Engineer: A binder for this LRRCT domain-containing protein from Araneoidea must displace water from a surface that mixes backbone hydrogen-bonding groups with greasy and polar side chains.

The target is: MPLLQTVGLRENQIVTIPATAFDENFSKLKYLMLEGNPLMCDCRLYWLLKNKPERLTGTCDTPWVYKGLELNDFKTDNLVCPLP

The starting 84-residue minibinder is: MSDEPRIDITLDPDLESGRVLIFYGRHVFKARLERDPESNEFRVADFRLEKPGGEPPDEEDRKEIKELLRLARRLLPAIVEALR

Predicted starting complex, target first:
Amino acid sequence: MPLLQTVGLRENQIVTIPATAFDENFSKLKYLMLEGNPLMCDCRLYWLLKNKPERLTGTCDTPWVYKGLELNDFKTDNLVCPLP
Amino acid sequence: MSDEPRIDITLDPDLESGRVLIFYGRHVFKARLERDPESNEFRVADFRLEKPGGEPPDEEDRKEIKELLRLARRLLPAIVEALR
């Protein structure tokens, strides 16, 4: 049975992705391609940025402080994710 | 001798339909999916071999391609929710 290791989501209008989008059926995901999306690199993406797949492509569009930063280079200690 | 399977998903801007490319072996299959607004499930509106590559798919390959399409259909509602 083939396990899905590569998902491409290029050129969508994705701002964020919830952790629930990739459940146990995607637990072997190694490559995630997100180029061309207006990604917001904040705490909603912490789950992905903390536990990156082997290859994570795409760049941050917002907030302005991270604009142009490649996801694969993002260090989550840049995020302050308070729980109110 | 295994090329790892890949799916590429592109939703139309209205989020009512989308395209899935399935890379399996050297073949590329294309599915057109349409969202049912009542159930928020995506139905297969069209499915075709977009780019042949090498030996025709056998029965085992077709079962695996069907599974990949099923996984893509599971991912699409989550992506729709993430866009809002």

How do they meet?

Analyst: Every structure and binding effect here is computed by a predictive model, not measured. The binder's first strand pairs with target Thr6 and Gly8, while its helix lies across target Ala21, Phe22 and Phe26. This design is our initial baseline.

Engineer: How would the binder substitutions arginine 74 to glutamine, alanine 78 to leucine and leucine 83 to tryptophan change engagement?

Analyst: They greatly strengthen predicted engagement, and this mutant becomes the baseline. On the helix, Gln74 replaces a salt bridge to target Asp23 with a hydrogen bond, and Leu78 reaches target Ile17 as well as Ala21. Trp83 keeps target Gln13 but loses Ile14. Leucine plausibly buries more greasy surface, though no substitution is isolated.

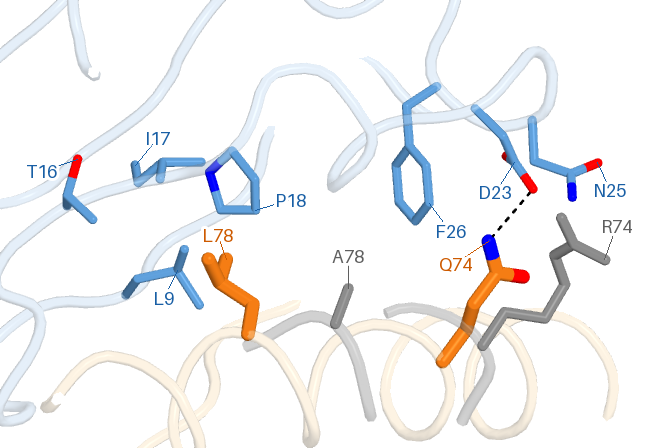
Alanine 78 to leucine and arginine 74 to glutamine, old side chains gray and new orange, with target residues including Ile17 and Asp23 in blue. The close-ups each come from a single predicted structure, whose polar contacts are dashed; some don't hold up in repeat predictions, and the text doesn't count them.

Engineer: Claim: leucine 71 to serine with alanine 82 to leucine makes a better binder. Agree or disagree?

Analyst: Disagree; it is predicted to bind worse. The pose shifts, and helix position 71 trades target Asn25 and Phe26 for Met1. Leu82 adds target Ile17, Pro18 and Phe26, apparently without compensating.

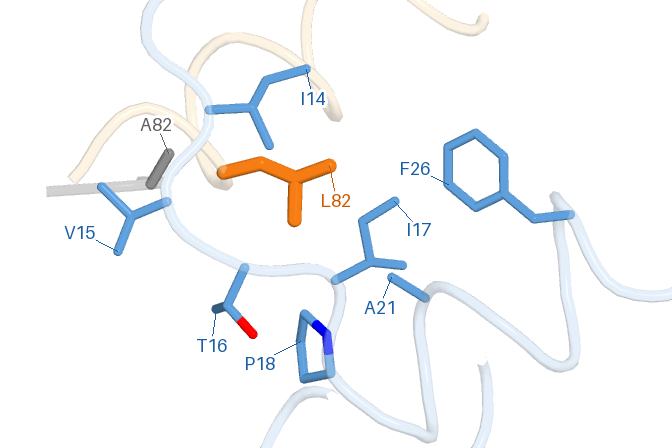
Alanine 82 to leucine, with target Ile14, Ile17 and Pro18.

Engineer: Up, down or flat: binding after aspartate 3 to asparagine, proline 5 to alanine and tryptophan 83 to leucine?

Analyst: Up, by prediction, giving a new baseline. Pro5 only grazes the target, whereas Ala5 forms backbone hydrogen bonds with target Leu3 and Gln5. Alanine has the amide hydrogen that proline lacks, which probably extends the strand pairing. Asn3 and Leu83 make only glancing contact.

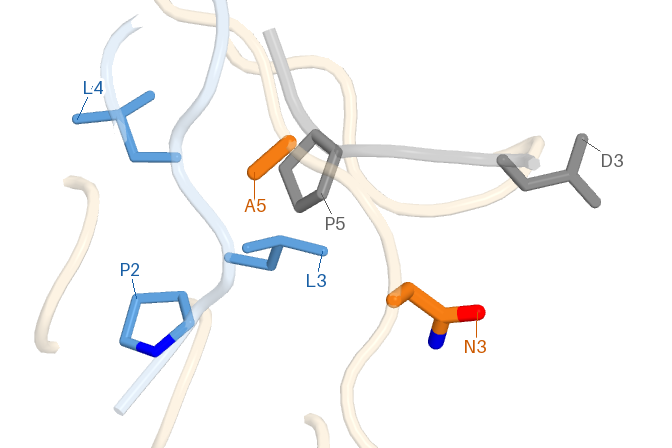
Proline 5 to alanine and aspartate 3 to asparagine, with target Pro2, Leu3 and Leu4.

Engineer: Do arginine 6 to histidine, isoleucine 9 to arginine and leucine 11 to methionine weaken or strengthen association?

Analyst: They weaken predicted association greatly. The binder sits differently, and none of these strand positions keeps a steady contact. Placing a charge where Ile9 meets target Leu9 is a likely cause.

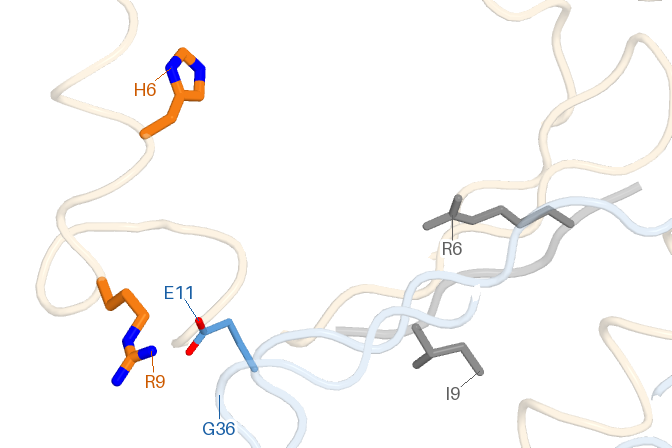
Isoleucine 9 to arginine and arginine 6 to histidine, with target Glu11 and Gly36, the old binder overlaid on the new pose.

Engineer: Comment on whether alanine 5 to proline, leucine 71 to methionine and leucine 75 to tyrosine favour binding.

Analyst: They strongly disfavour it in the model. Proline removes the backbone bonds to target Leu3 and Gln5, and both helix positions lose target Phe26, so strand and helix may each suffer.

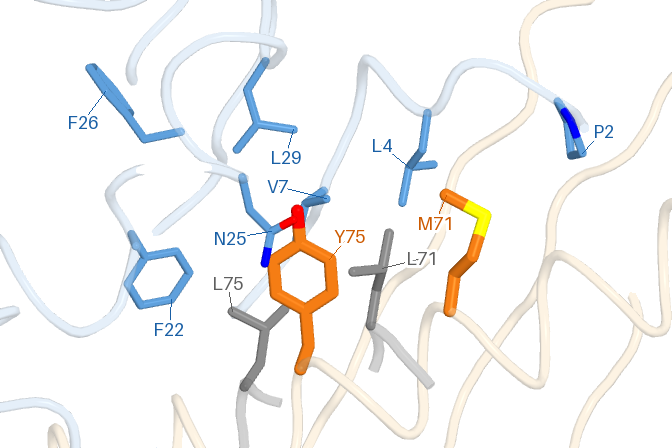
Leucine 75 to tyrosine and leucine 71 to methionine, with target Leu4, Phe22 and Phe26.

Engineer: How would glutamate 67 to aspartate and leucine 75 to phenylalanine change engagement?

Analyst: Predicted engagement falls sharply. The shorter Asp67 loses target Pro2, while Phe75 gives up target Phe22 for Leu4 and Leu29. Neighbouring helix contacts disappear, suggesting that the ring unsettles the fit.

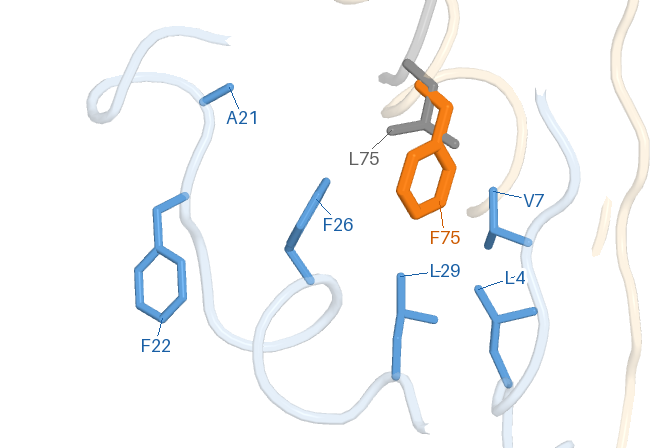
Leucine 75 to phenylalanine, with target Leu4, Phe22 and Leu29.

Engineer: Claim: glutamate 59 to proline with alanine 82 to leucine beats the baseline. Agree?

Analyst: Disagree; predicted binding is far worse. Loop position 82 leaves target Gln13 for Leu9, Ile14 and Ile17 as the pose shifts. Position 59 has no lasting contact either way, but proline might distort the helix.

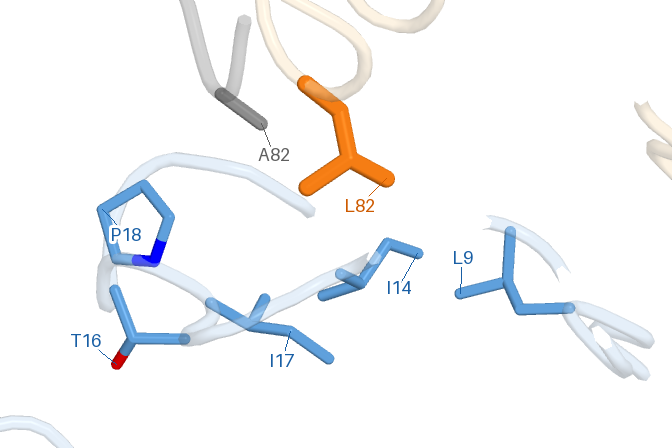
Alanine 82 to leucine, with target Leu9, Ile14 and Ile17, the old binder overlaid on the new pose.

Engineer: Up, down or flat after glutamate 4 to arginine, aspartate 8 to phenylalanine and leucine 75 to isoleucine?

Analyst: Predicted binding goes down. Arg4 keeps target Gln5, but Phe8 cannot make aspartate's hydrogen bond to the target Gly8 backbone. Ile75 retains target Phe22 and loses Val7 and Phe26, perhaps because it branches closer to the backbone.

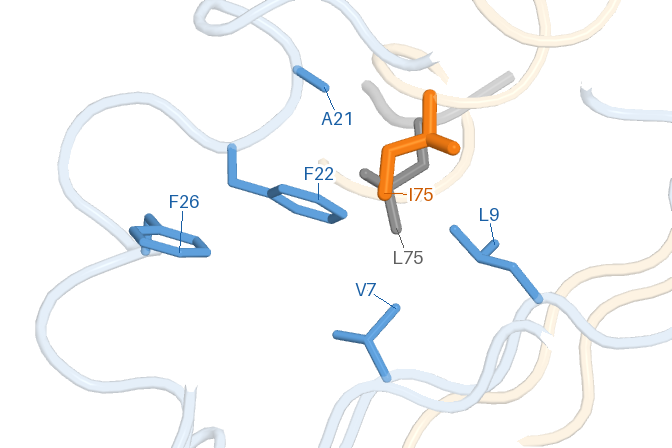
Leucine 75 to isoleucine, with target Val7, Phe22 and Phe26.

Engineer: Do isoleucine 7 to glutamate, leucine 68 to isoleucine and leucine 78 to methionine weaken or strengthen association?

Analyst: They severely weaken predicted association, leaving no reliable placement from which to read contacts. Baseline Ile7 rests against target Leu4, where burying a carboxylate would probably be costly.

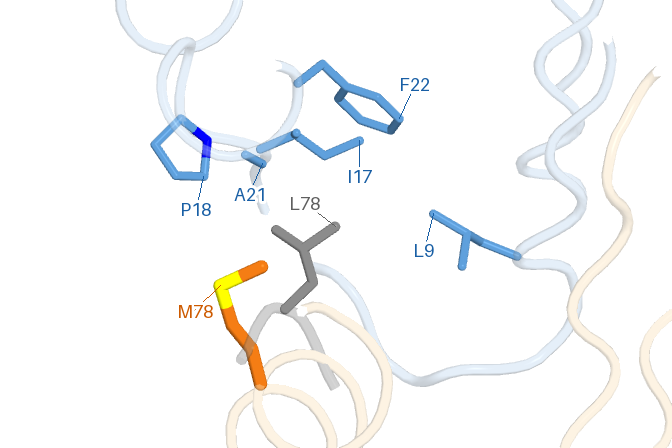
Leucine 78 to methionine, with target Ile17 and Ala21, the mutant overlaid on the earlier pose.

Engineer: Do leucine 11 to valine and leucine 75 to phenylalanine favour or disfavour binding?

Analyst: They disfavour predicted binding. Val11 keeps the backbone bond to target Asn12, and Phe75 keeps target Val7, Phe22 and Phe26 while adding Leu9. The contacts do not explain this loss.

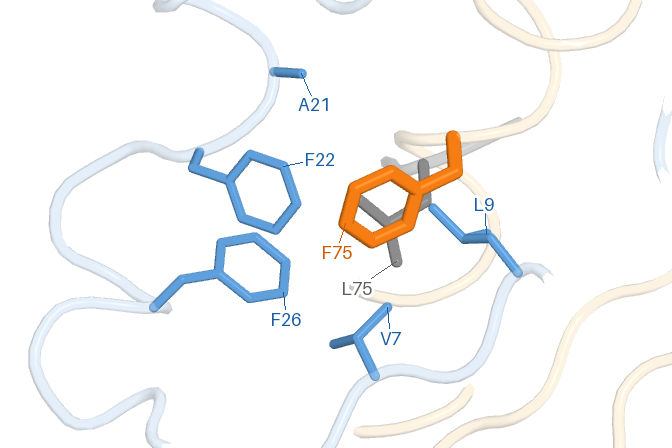
Leucine 75 to phenylalanine, with target Val7, Leu9, Phe22 and Phe26.

Engineer: How would glutamate 64 to phenylalanine, leucine 75 to tyrosine and arginine 84 to glutamine change engagement?

Analyst: Modelled engagement is much weaker. Phe64 loses target Met1, Tyr75 loses target Phe26, and position 84 loses a faint touch on target Val15. Tyrosine's bulk and hydroxyl may suit the greasy patch poorly.

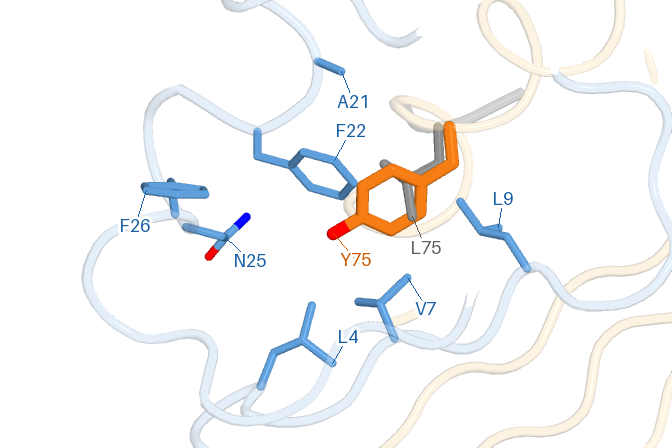
Leucine 75 to tyrosine, with target Val7, Phe22 and Phe26.

Engineer: Claim: glutamate 4 to valine, aspartate 8 to serine and arginine 84 to valine improve binding. Agree?

Analyst: Disagree; predicted binding is about equal, so the baseline stays. Val4 still meets target Gln5, and Val84 remains peripheral. Ser8 loses the hydrogen bond to target Gly8, possibly offset by binder Arg6 no longer sitting near the like-charged target Arg10.

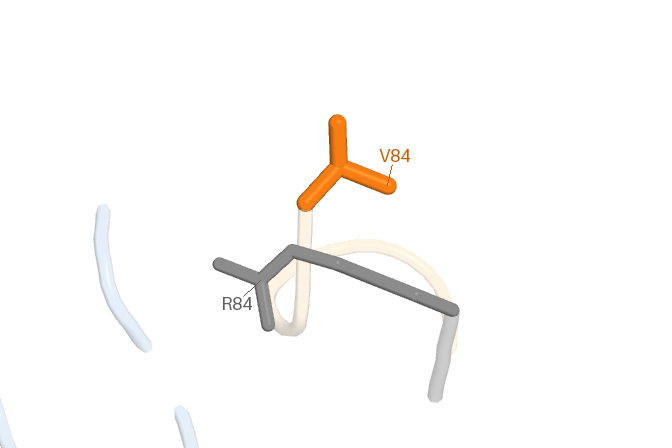
Arginine 84 to valine, the old binder overlaid on the new pose, with no target residue near enough to draw.

Engineer: Up, down or flat after alanine 5 to phenylalanine, isoleucine 9 to asparagine and threonine 10 to tryptophan?

Analyst: Far down, by prediction, with no dependable pose. Baseline Ala5 and Ile9 pair with the target backbone and touch its Leu4 and Leu9, so added bulk or polarity could disrupt the strand.

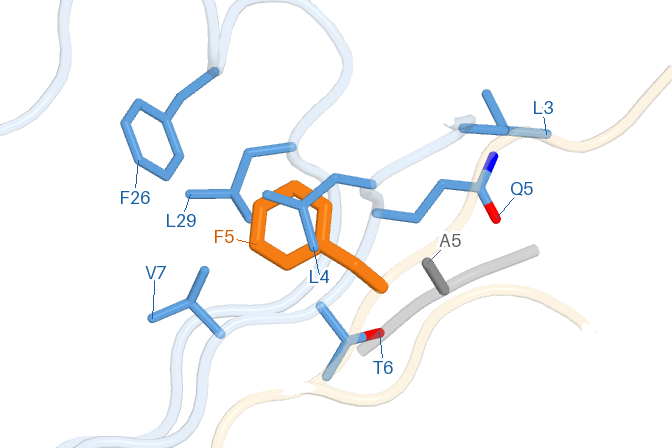
Alanine 5 to phenylalanine, with target Leu3, Leu4 and Gln5, the mutant overlaid on the earlier pose.

Engineer: Do leucine 15 to methionine, glutamate 64 to aspartate and leucine 71 to valine weaken or strengthen association?

Analyst: They greatly weaken computed association. Met15 loosens the loop's contact with target Gln13, and Asp64 loses target Met1. Val71 keeps its partners, but binder Leu75 loses target Val7. Shorter side chains may seat the helix less well.

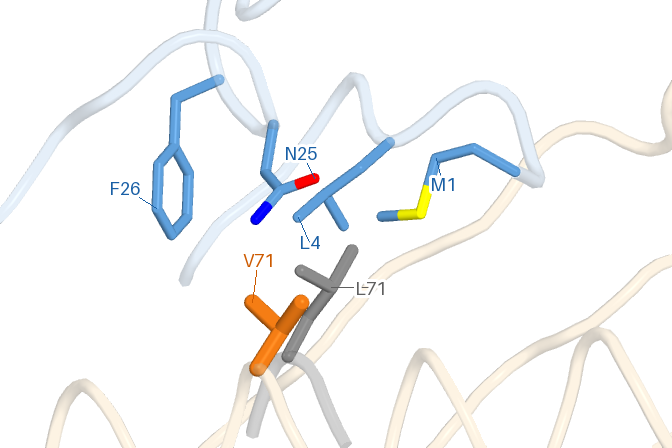
Leucine 71 to valine, with target Asn25 and Phe26.

Engineer: Comment on whether isoleucine 9 to leucine, arginine 70 to tyrosine and leucine 78 to aspartate favour binding.

Analyst: They disfavour it in the prediction. Leu9 preserves the binder's strand contacts, and Tyr70 has no steady partner. Asp78 loses target Ile17, and binder Leu75 loses target Val7 and Phe26. A charge probably fits badly on this hydrophobic face.

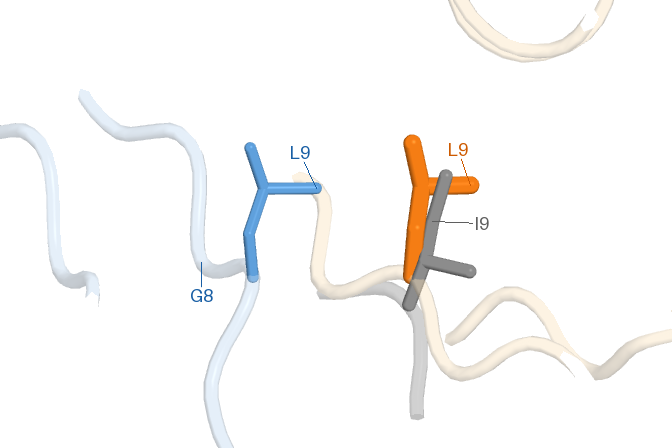
Isoleucine 9 to leucine, with target Gly8 and Leu9.

Engineer: How would leucine 15 to glycine, isoleucine 79 to leucine and alanine 82 to leucine change engagement?

Analyst: Predicted engagement is about unchanged, and the baseline stays. Leu79 keeps target Asn12, while positions 15 and 82 both release target Gln13, suggesting that those loop contacts matter little.

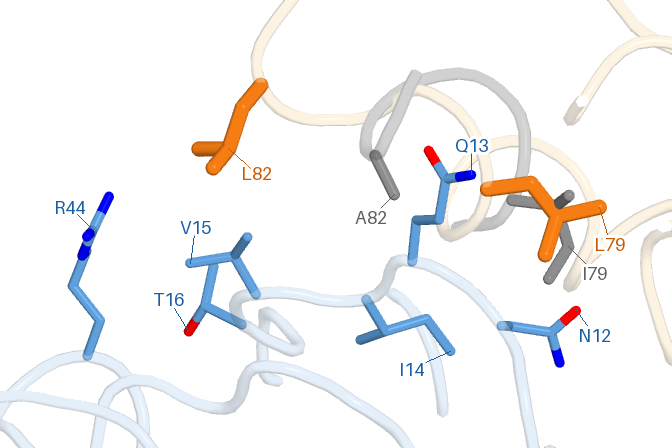
Isoleucine 79 to leucine and alanine 82 to leucine, with target Asn12, Gln13 and Thr16.

Engineer: Claim: glutamate 4 to arginine with leucine 75 to phenylalanine binds better. Agree?

Analyst: Disagree; this mutant is predicted to bind far worse. Arg4 keeps target Gln5, but Phe75 loses target Phe22, and binder Gln74 loses its bond to target Asp23. The ring is again a suspect.

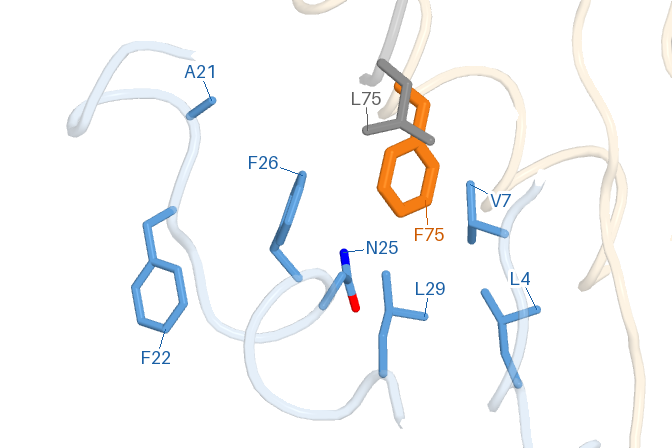
Leucine 75 to phenylalanine, with target Val7, Phe22 and Phe26.

Engineer: Up, down or flat after arginine 6 to histidine and glutamate 67 to glutamine?

Analyst: Down, in the model. His6 keeps target Thr6 and removes the like-charge pairing with target Arg10. However, Gln67 loses target Met1 and binder Asp8 loses its bond to target Gly8, which may outweigh that relief.

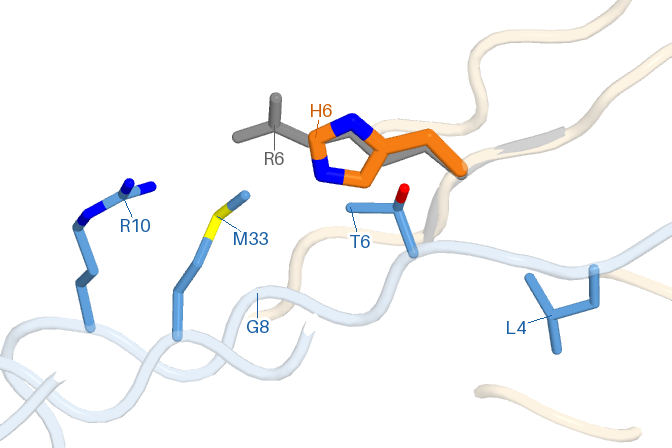
Arginine 6 to histidine, with target Thr6, Gly8 and Arg10.

Engineer: Do asparagine 3 to glutamine and isoleucine 79 to valine weaken or strengthen association?

Analyst: They strengthen predicted association, and both are kept. Gln3 still only brushes target Leu3, and Val79 still meets target Asn12, but binder Leu78 gains target Phe22. The smaller valine may let the helix settle, though neither substitution is isolated.

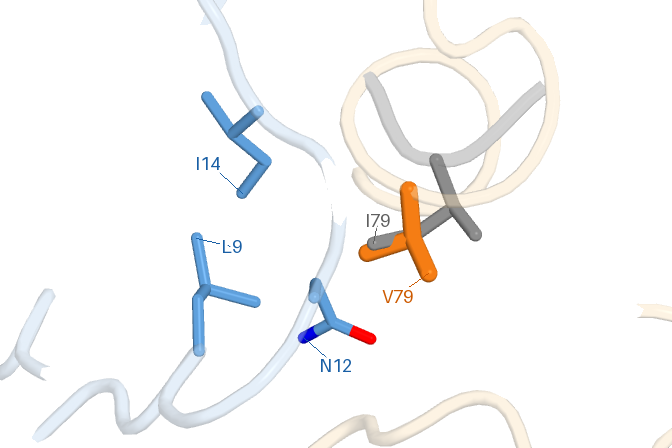
Isoleucine 79 to valine, with target Leu9, Asn12 and Ile14.

Engineer: Which design is best overall?

Analyst: That last mutant, which differs from the start by Gln3, Ala5, Gln74, Leu78 and Val79. It is predicted to bind far better than the start, with a confidently modelled interface.

Its sequence is: MSQEARIDITLDPDLESGRVLIFYGRHVFKARLERDPESNEFRVADFRLEKPGGEPPDEEDRKEIKELLRLARQLLPLVVEALR

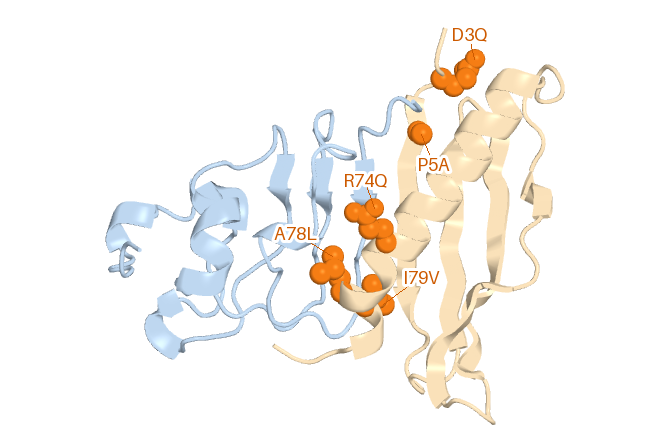
The final complex, target pale blue and binder pale orange, with side chains that differ from the start as orange spheres.

Engineer: What does this target want from a binder?

Analyst: The predictions favour a paired strand beside an aliphatic helix face. On the strand, they favour a small residue with a free backbone amide at position 5, and hydrophobic side chains at 7 and 9 against target Leu4 and Leu9. On the helix, they favour leucines at 68, 71, 75 and 78, covering target Leu4, Val7, Ile17, Phe22 and Phe26, with a compact valine at 79. At the rim, binder Glu64 and Glu67 reach the target's N-terminus, and Gln74 bonds to target Asp23. Binder positions 4, 15 and 84 appear more tolerant.

They argue against proline at 5, charged or polar residues at 7, 9 and 78, and shorter side chains at 64, 67 and 71. Every mutant replacing Leu75 with an aromatic residue or isoleucine also fares worse. These substitutions all come in combinations, so each preference is an inference, but a close fit seems to count for more than added bulk.